# A Binder for RecX, One Mutation at a Time

Our target is the regulatory protein RecX from Flavobacteriales, possibly just one domain of it. RecX proteins are best known for restraining the recombinase RecA.

The target chain reads: MDNQNILIKIQRYCAYQERCTAEVVTKLKKLGALESDINKLINDLKNSSFLDEERYAISFAESKFHQKKWGLKKISSHLFQKGIAKEVIEKAISSISSEEISVALSLLYEKKWMSLSNETDPFKRKQKTLRYLLSKGYSYDEISIYFD

The binder is an 82-residue minibinder, and it starts as: NLSIYIAEAEGEIIVAIRHDGKKRYFKAPNRELAEARLKAVIEDDEDEDIRKAARELLEKLRRGELGTDPEKAFEIYFKARQ

Everything here, structures and outcomes alike, is computed: a model's predictions of binding, with nothing measured at the bench.

## The site

The target offers two neighbouring surfaces. One combines helix residues R12, A15 and Y16 with loop residues Q17, E18, S49 and F50, with R55 close by. The other is a helical face with S59, E62, S63, H66 and Q67. So there are exposed rings, small residues and charges of both signs.

In the starting model, the binder's helix 1 covers the first surface. Its L33 and A36 sit against target F50, A40 rests on A15 and Y16, and E43 and D44 pair with R12. The binder's helix 3 covers the second surface, with F74 on H66 and F78 across E62, S63, H66 and Q67. Strand 3 adds K23, hydrogen-bonded to Q67.

Each candidate is compared with the current lead, which is the starting design for now.

## P29E

The first candidate carries P29E, in a binder loop. If the binder takes on this mutation, its engagement with the target will likely be severely impaired, so the lead stays put. P29 makes only slight contact with target S49 and R55, and with E29 the model finds no placement it trusts. An acid near R55 looks reasonable on charge, so the contacts don't explain this result.

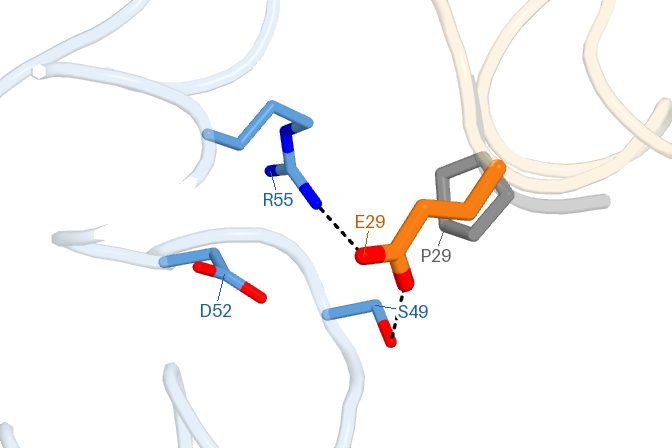
P29E in close-up, with the old side chain gray, the new one orange, and target residues S49, D52 and R55 blue. In every panel, a dashed line is a polar contact in that particular model; the text goes by what most predictions agree on, which may be fewer bonds.

## D44E + F78Y

This candidate pairs D44E on helix 1 with F78Y on helix 3. Scoring of the pair against the target places it above the current lead, and both mutations carry forward. D44 had a salt bridge to target R12 and contact with Y16; E44 still touches both residues, but without the salt bridge. Y78 keeps the footprint of F78 on E62, S63, H66 and Q67, and adds a hydrogen bond to the backbone of S63. The tyrosine's added polar group may help, but the mutations arrive together, so neither can claim the gain.

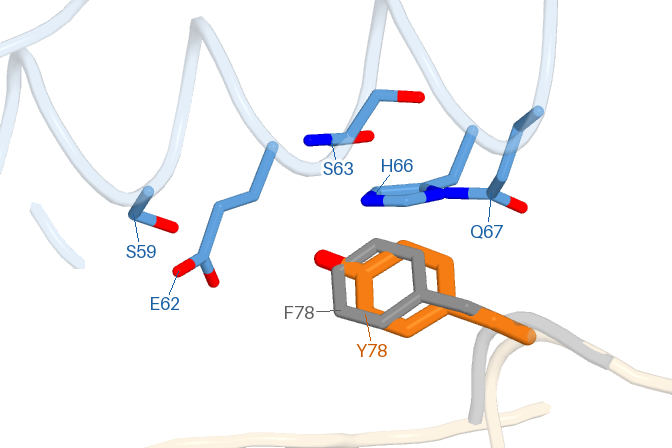
F78Y in close-up, with target residues S59, E62, S63, H66 and Q67.

## K27I

K27I changes a residue on strand 3. What it produces, where the target is concerned, is predicted to be much weaker binding, and the lead is unchanged. In the lead, K27 forms a salt bridge with target E62. Isoleucine has no charge to offer that glutamate, which probably contributes to the loss of any confident pose.

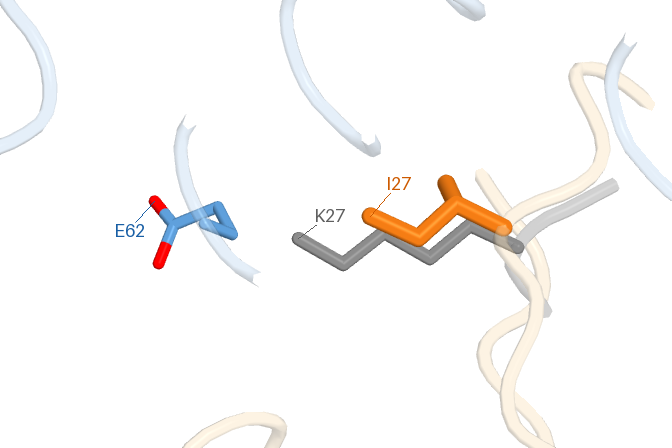
K27I in close-up, beside target residue E62.

## E43R

E43R reverses a charge on helix 1. The interface with the target after this mutation is plausibly far less stable, and we keep the lead. E43 pairs with target R12 through a salt bridge. An arginine here would set positive against positive, a likely reason the model can't place this candidate with confidence.

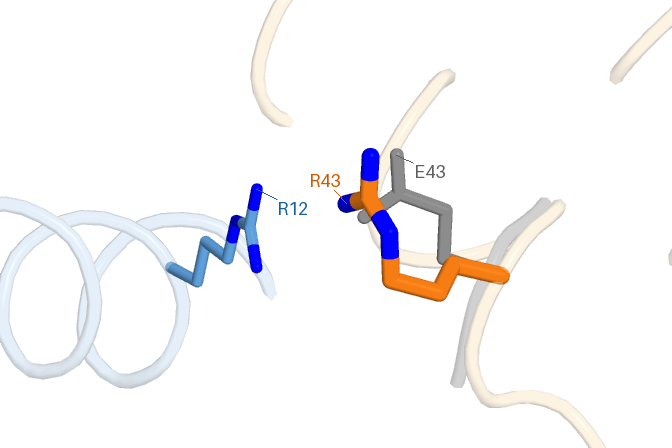
E43R in close-up, beside target residue R12.

## D45E + Y77L

Here D45E, in the loop after helix 1, joins Y77L on helix 3. The complex formed by the target and the binder bearing both is likely much looser than with the current lead, which stays. D45 hydrogen-bonds to target Y16, while Y77 hydrogen-bonds to Q67 and lies against it. Leucine can't make that side-chain hydrogen bond, which may matter, but the two mutations can't be separated, and no reliable pose remains to inspect.

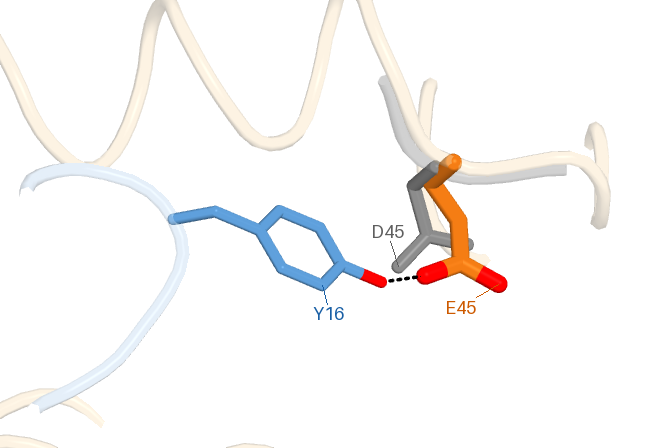
D45E in close-up, beside target residue Y16.

## P29D + D45I

Two loop positions change together: P29D and D45I. If the binder takes on both, its engagement with the target will likely be severely impaired; neither is kept. P29 had only light contact with target S49 and R55, whereas D45 had its hydrogen bond to Y16. Isoleucine's side chain can't form that bond, a plausible part of the problem. Still, the pair gives no confident pose, and the blame can't be divided.

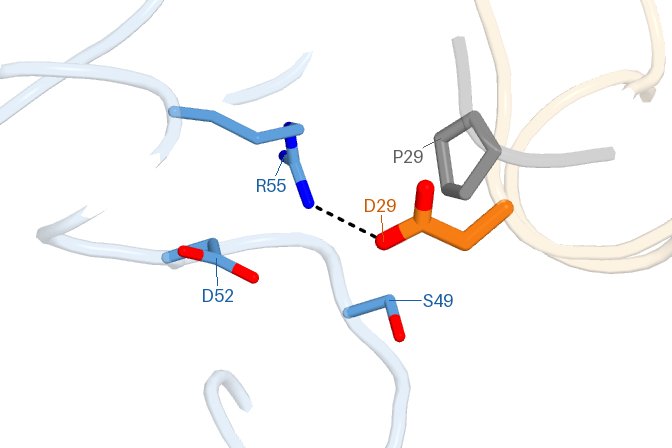
P29D in close-up, with target residues S49, D52 and R55.

## K27M

We return to strand 3 with K27M. Scoring of this candidate against the target places it far below the current lead, so K27 remains. Methionine is long and flexible, as lysine is, but it is uncharged. Like isoleucine, it can't keep the salt bridge to target E62, and again the model commits to no pose. The shared missing charge is the likeliest common thread.

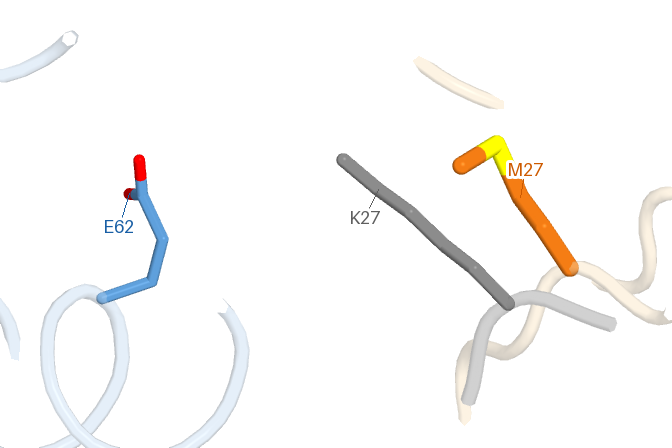
K27M in close-up, beside target residue E62.

## D45E + Y78E

This candidate combines D45E in the loop with Y78E on helix 3. What the pair produces, where the target is concerned, is predicted to be much weaker binding, and the lead holds. Y78 has broad contact with E62, S63, H66 and Q67, plus its hydrogen bond to the S63 backbone. Glutamate gives up the aromatic ring and brings a negative charge towards target E62, which may hurt. With D45E alongside and no trusted pose, that remains a suspicion.

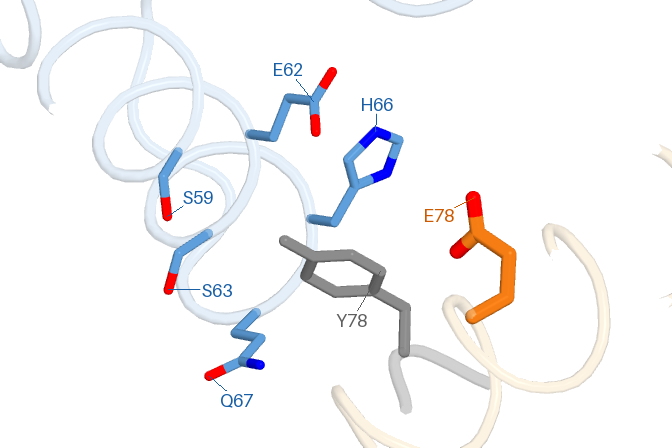
Y78E in close-up, with target residues S59, E62, S63, H66 and Q67.

## A40G

A40G removes a single methyl group from helix 1. The interface with the target after this mutation is plausibly far less stable, so alanine stays. A40 sits against target A15 and Y16. Glycine has no side chain to fill that space, and it also tends to loosen helices; either could contribute to the missing confident pose.

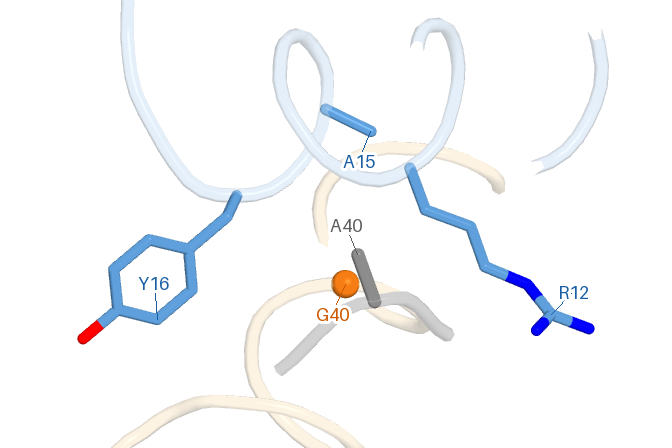
A40G in close-up, with target residues R12, A15 and Y16.

## D45H

Now D45H, alone in the loop. The complex formed by the target and the binder bearing it is likely tighter than with the current lead, and H45 carries forward. The contacts tell a mixed story: D45's hydrogen bond to target Y16 goes, and H45 only grazes that tyrosine. Meanwhile, the binder's R24 moves into contact with Y16, which may make up for the loss.

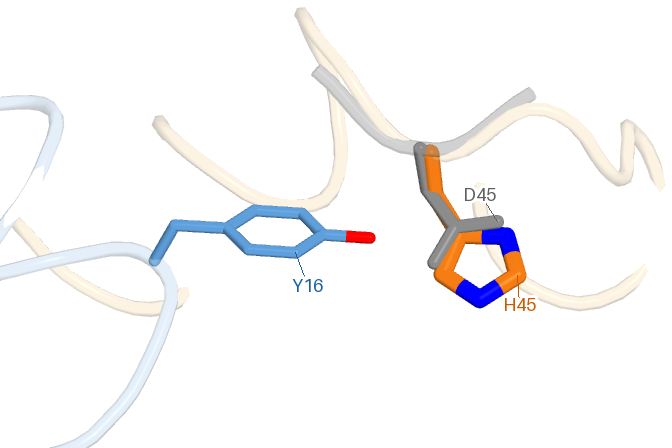
D45H in close-up, beside target residue Y16.

## L33A

L33A trims a side chain on helix 1. If the binder takes on this mutation, its engagement with the target will likely be severely impaired, and L33 stays. The leucine lies against target S49 and F50. Alanine offers much less greasy surface to the phenylalanine, a probable factor in the loss of a confident pose.

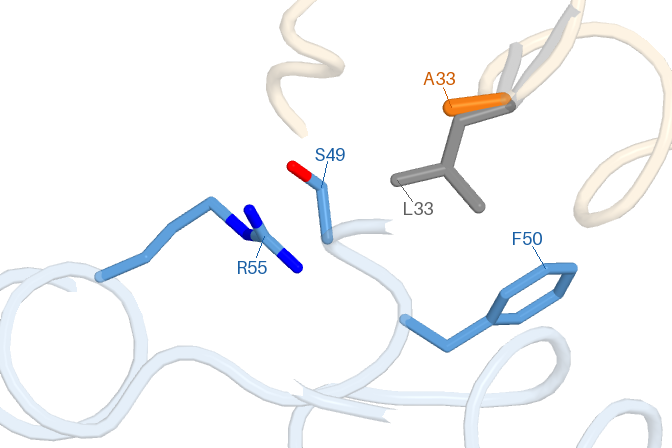
L33A in close-up, laid onto the earlier design's pose, with target residues S49, F50 and R55.

## A36W

A36W puts a large aromatic on helix 1. Scoring of this candidate against the target places it about level with the current lead, so it isn't adopted. A36 touches only target F50; W36 touches F50, Q11, R12 and A15. Yet E44 loses its contact with R12, which may offset what the bigger side chain gains.

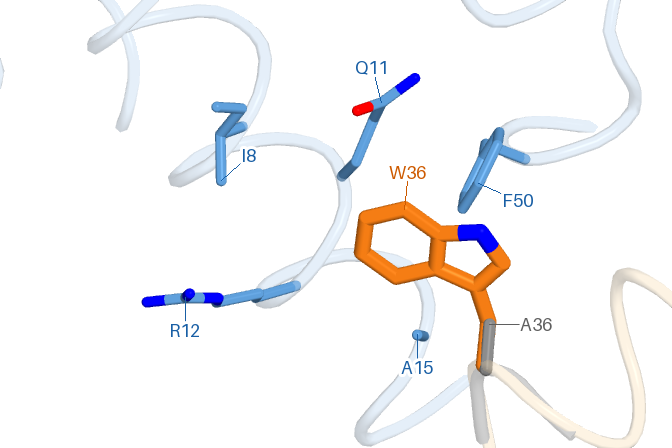
A36W in close-up, with target residues I8, Q11, R12, A15 and F50.

## H45M

H45M revisits the loop. What it produces, where the target is concerned, is predicted to be much weaker binding, and histidine remains. H45 makes only faint contact with target Y16, so the contacts explain little of so large a drop. Methionine does lack histidine's polar, aromatic ring, but with no confident pose we can't say how that matters.

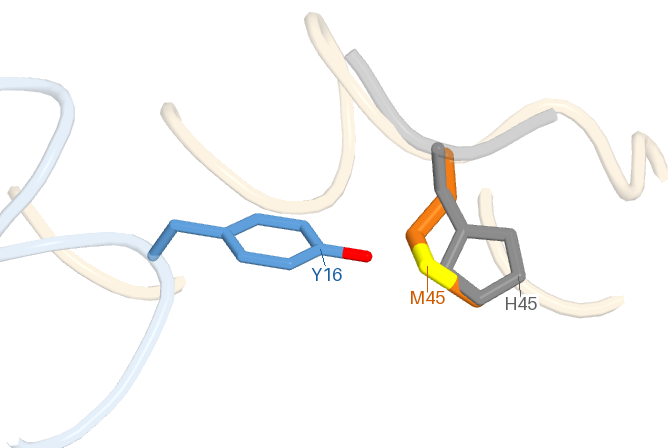
H45M in close-up, beside target residue Y16.

## E43A

E43A removes the acid from helix 1 instead of reversing it. The interface with the target after this mutation is plausibly less stable, and E43 stays. A43 has no steady contact with the target, so the salt bridge to R12 is gone. P29 picks up contact with target R55, but that apparently doesn't compensate for the lost charge pair.

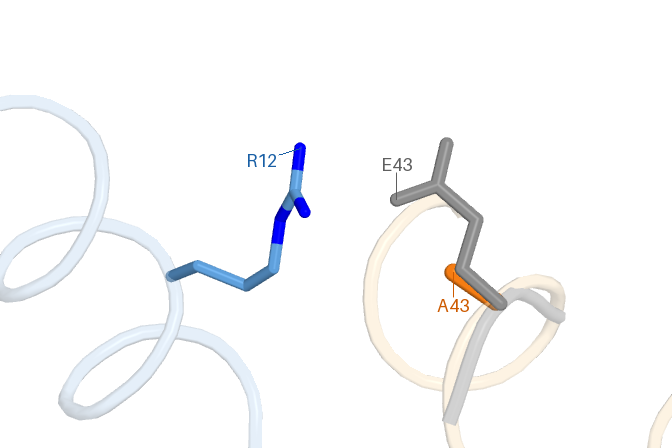
E43A in close-up, beside target residue R12.

## R37Q

R37Q neutralises a charge in helix 1. The complex formed by the target and the binder bearing it is likely tighter than with the current lead, so Q37 carries forward. On paper, R37 has plenty to lose: contact with target A15, a hydrogen bond to A15's backbone and a salt bridge with E18. Q37 keeps only the contact with A15. But R37 also sits near R55, and relief from that like-charge repulsion may outweigh the losses.

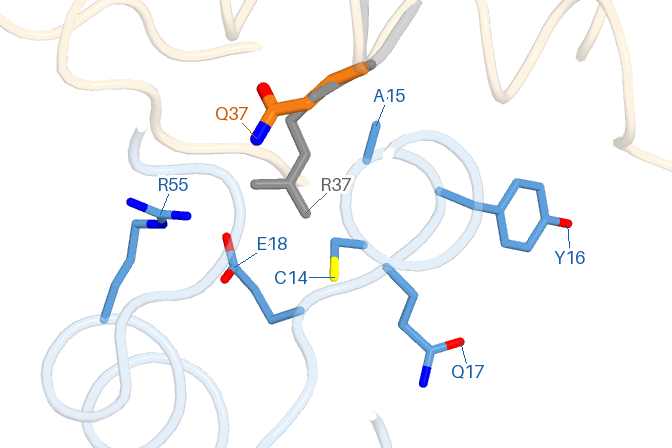
R37Q in close-up, with target residues C14, A15, Y16, Q17, E18 and R55.

## Y78E

Y78E now appears alone on helix 3. If the binder takes on this mutation, its engagement with the target will likely be impaired, and Y78 stays. E78 barely reaches H66. Nearby, K23 loses its hydrogen bond to Q67, K27 its salt bridge with E62, and F74 its contact with H66. Swapping a broad ring for an acid near E62 plausibly unsettles this whole patch.

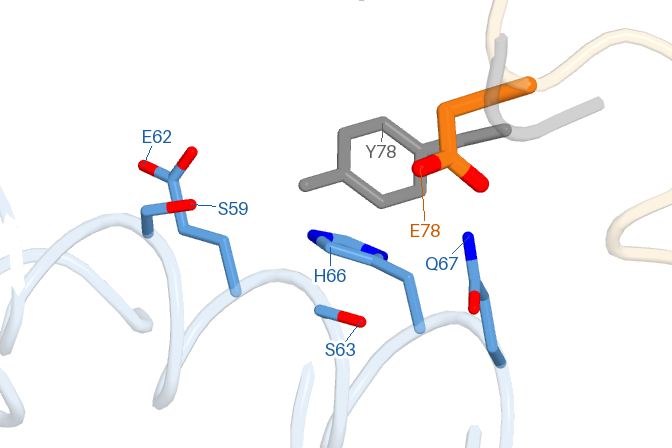
Y78E in close-up, with target residues S59, E62, S63, H66 and Q67.

## Where the design ends up

The best design is therefore the R37Q lead, which carries D44E, F78Y, D45H and R37Q. It is predicted to bind far better than the starting design, with a confident interface.

The final binder reads: NLSIYIAEAEGEIIVAIRHDGKKRYFKAPNRELAEAQLKAVIEEHEDEDIRKAARELLEKLRRGELGTDPEKAFEIYYKARQ

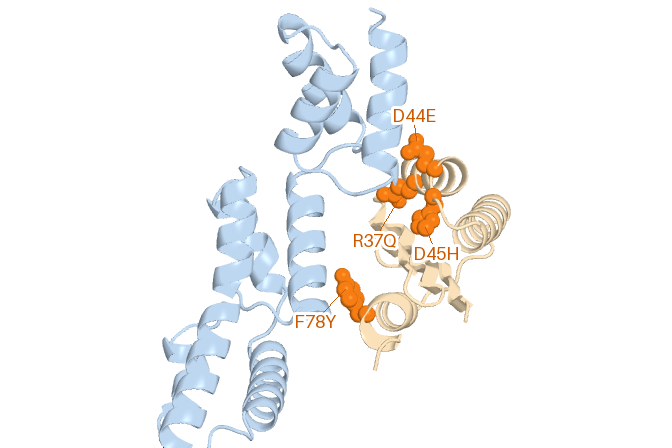
The whole final complex, with the target pale blue, the binder pale orange, and the side chains that differ from the start shown as orange spheres.

## What this target wants from a binder

On helix 1, the predictions favor leucine at 33 against target F50, and alanine over glycine at 40, beside A15 and Y16. Position 36 tolerates tryptophan but gains nothing from it. Position 43 wants an acid facing R12: losing the charge hurts, and reversing it appears worse. At 37, near R55, neutral glutamine is favored over arginine, despite the salt bridge it gives up.

On strand 3, keep lysine at 27 to pair with E62; both uncharged replacements fail in the model. On helix 3, keep a broad aromatic at 78 and avoid glutamate. Tyrosine may improve on phenylalanine there, but that change came with D44E, so the credit stays shared.

The loops call for more caution. Histidine is favored at 45 over aspartate and methionine, for reasons the contacts only partly show. Glutamate and isoleucine were tried there only alongside other mutations. Proline at 29 is best left alone: glutamate fails there by itself, while aspartate was tried only in a pair. The broad lesson is to match charges across the interface, keep side chains that fill space against the target's rings, and not judge a mutation by its contact count alone.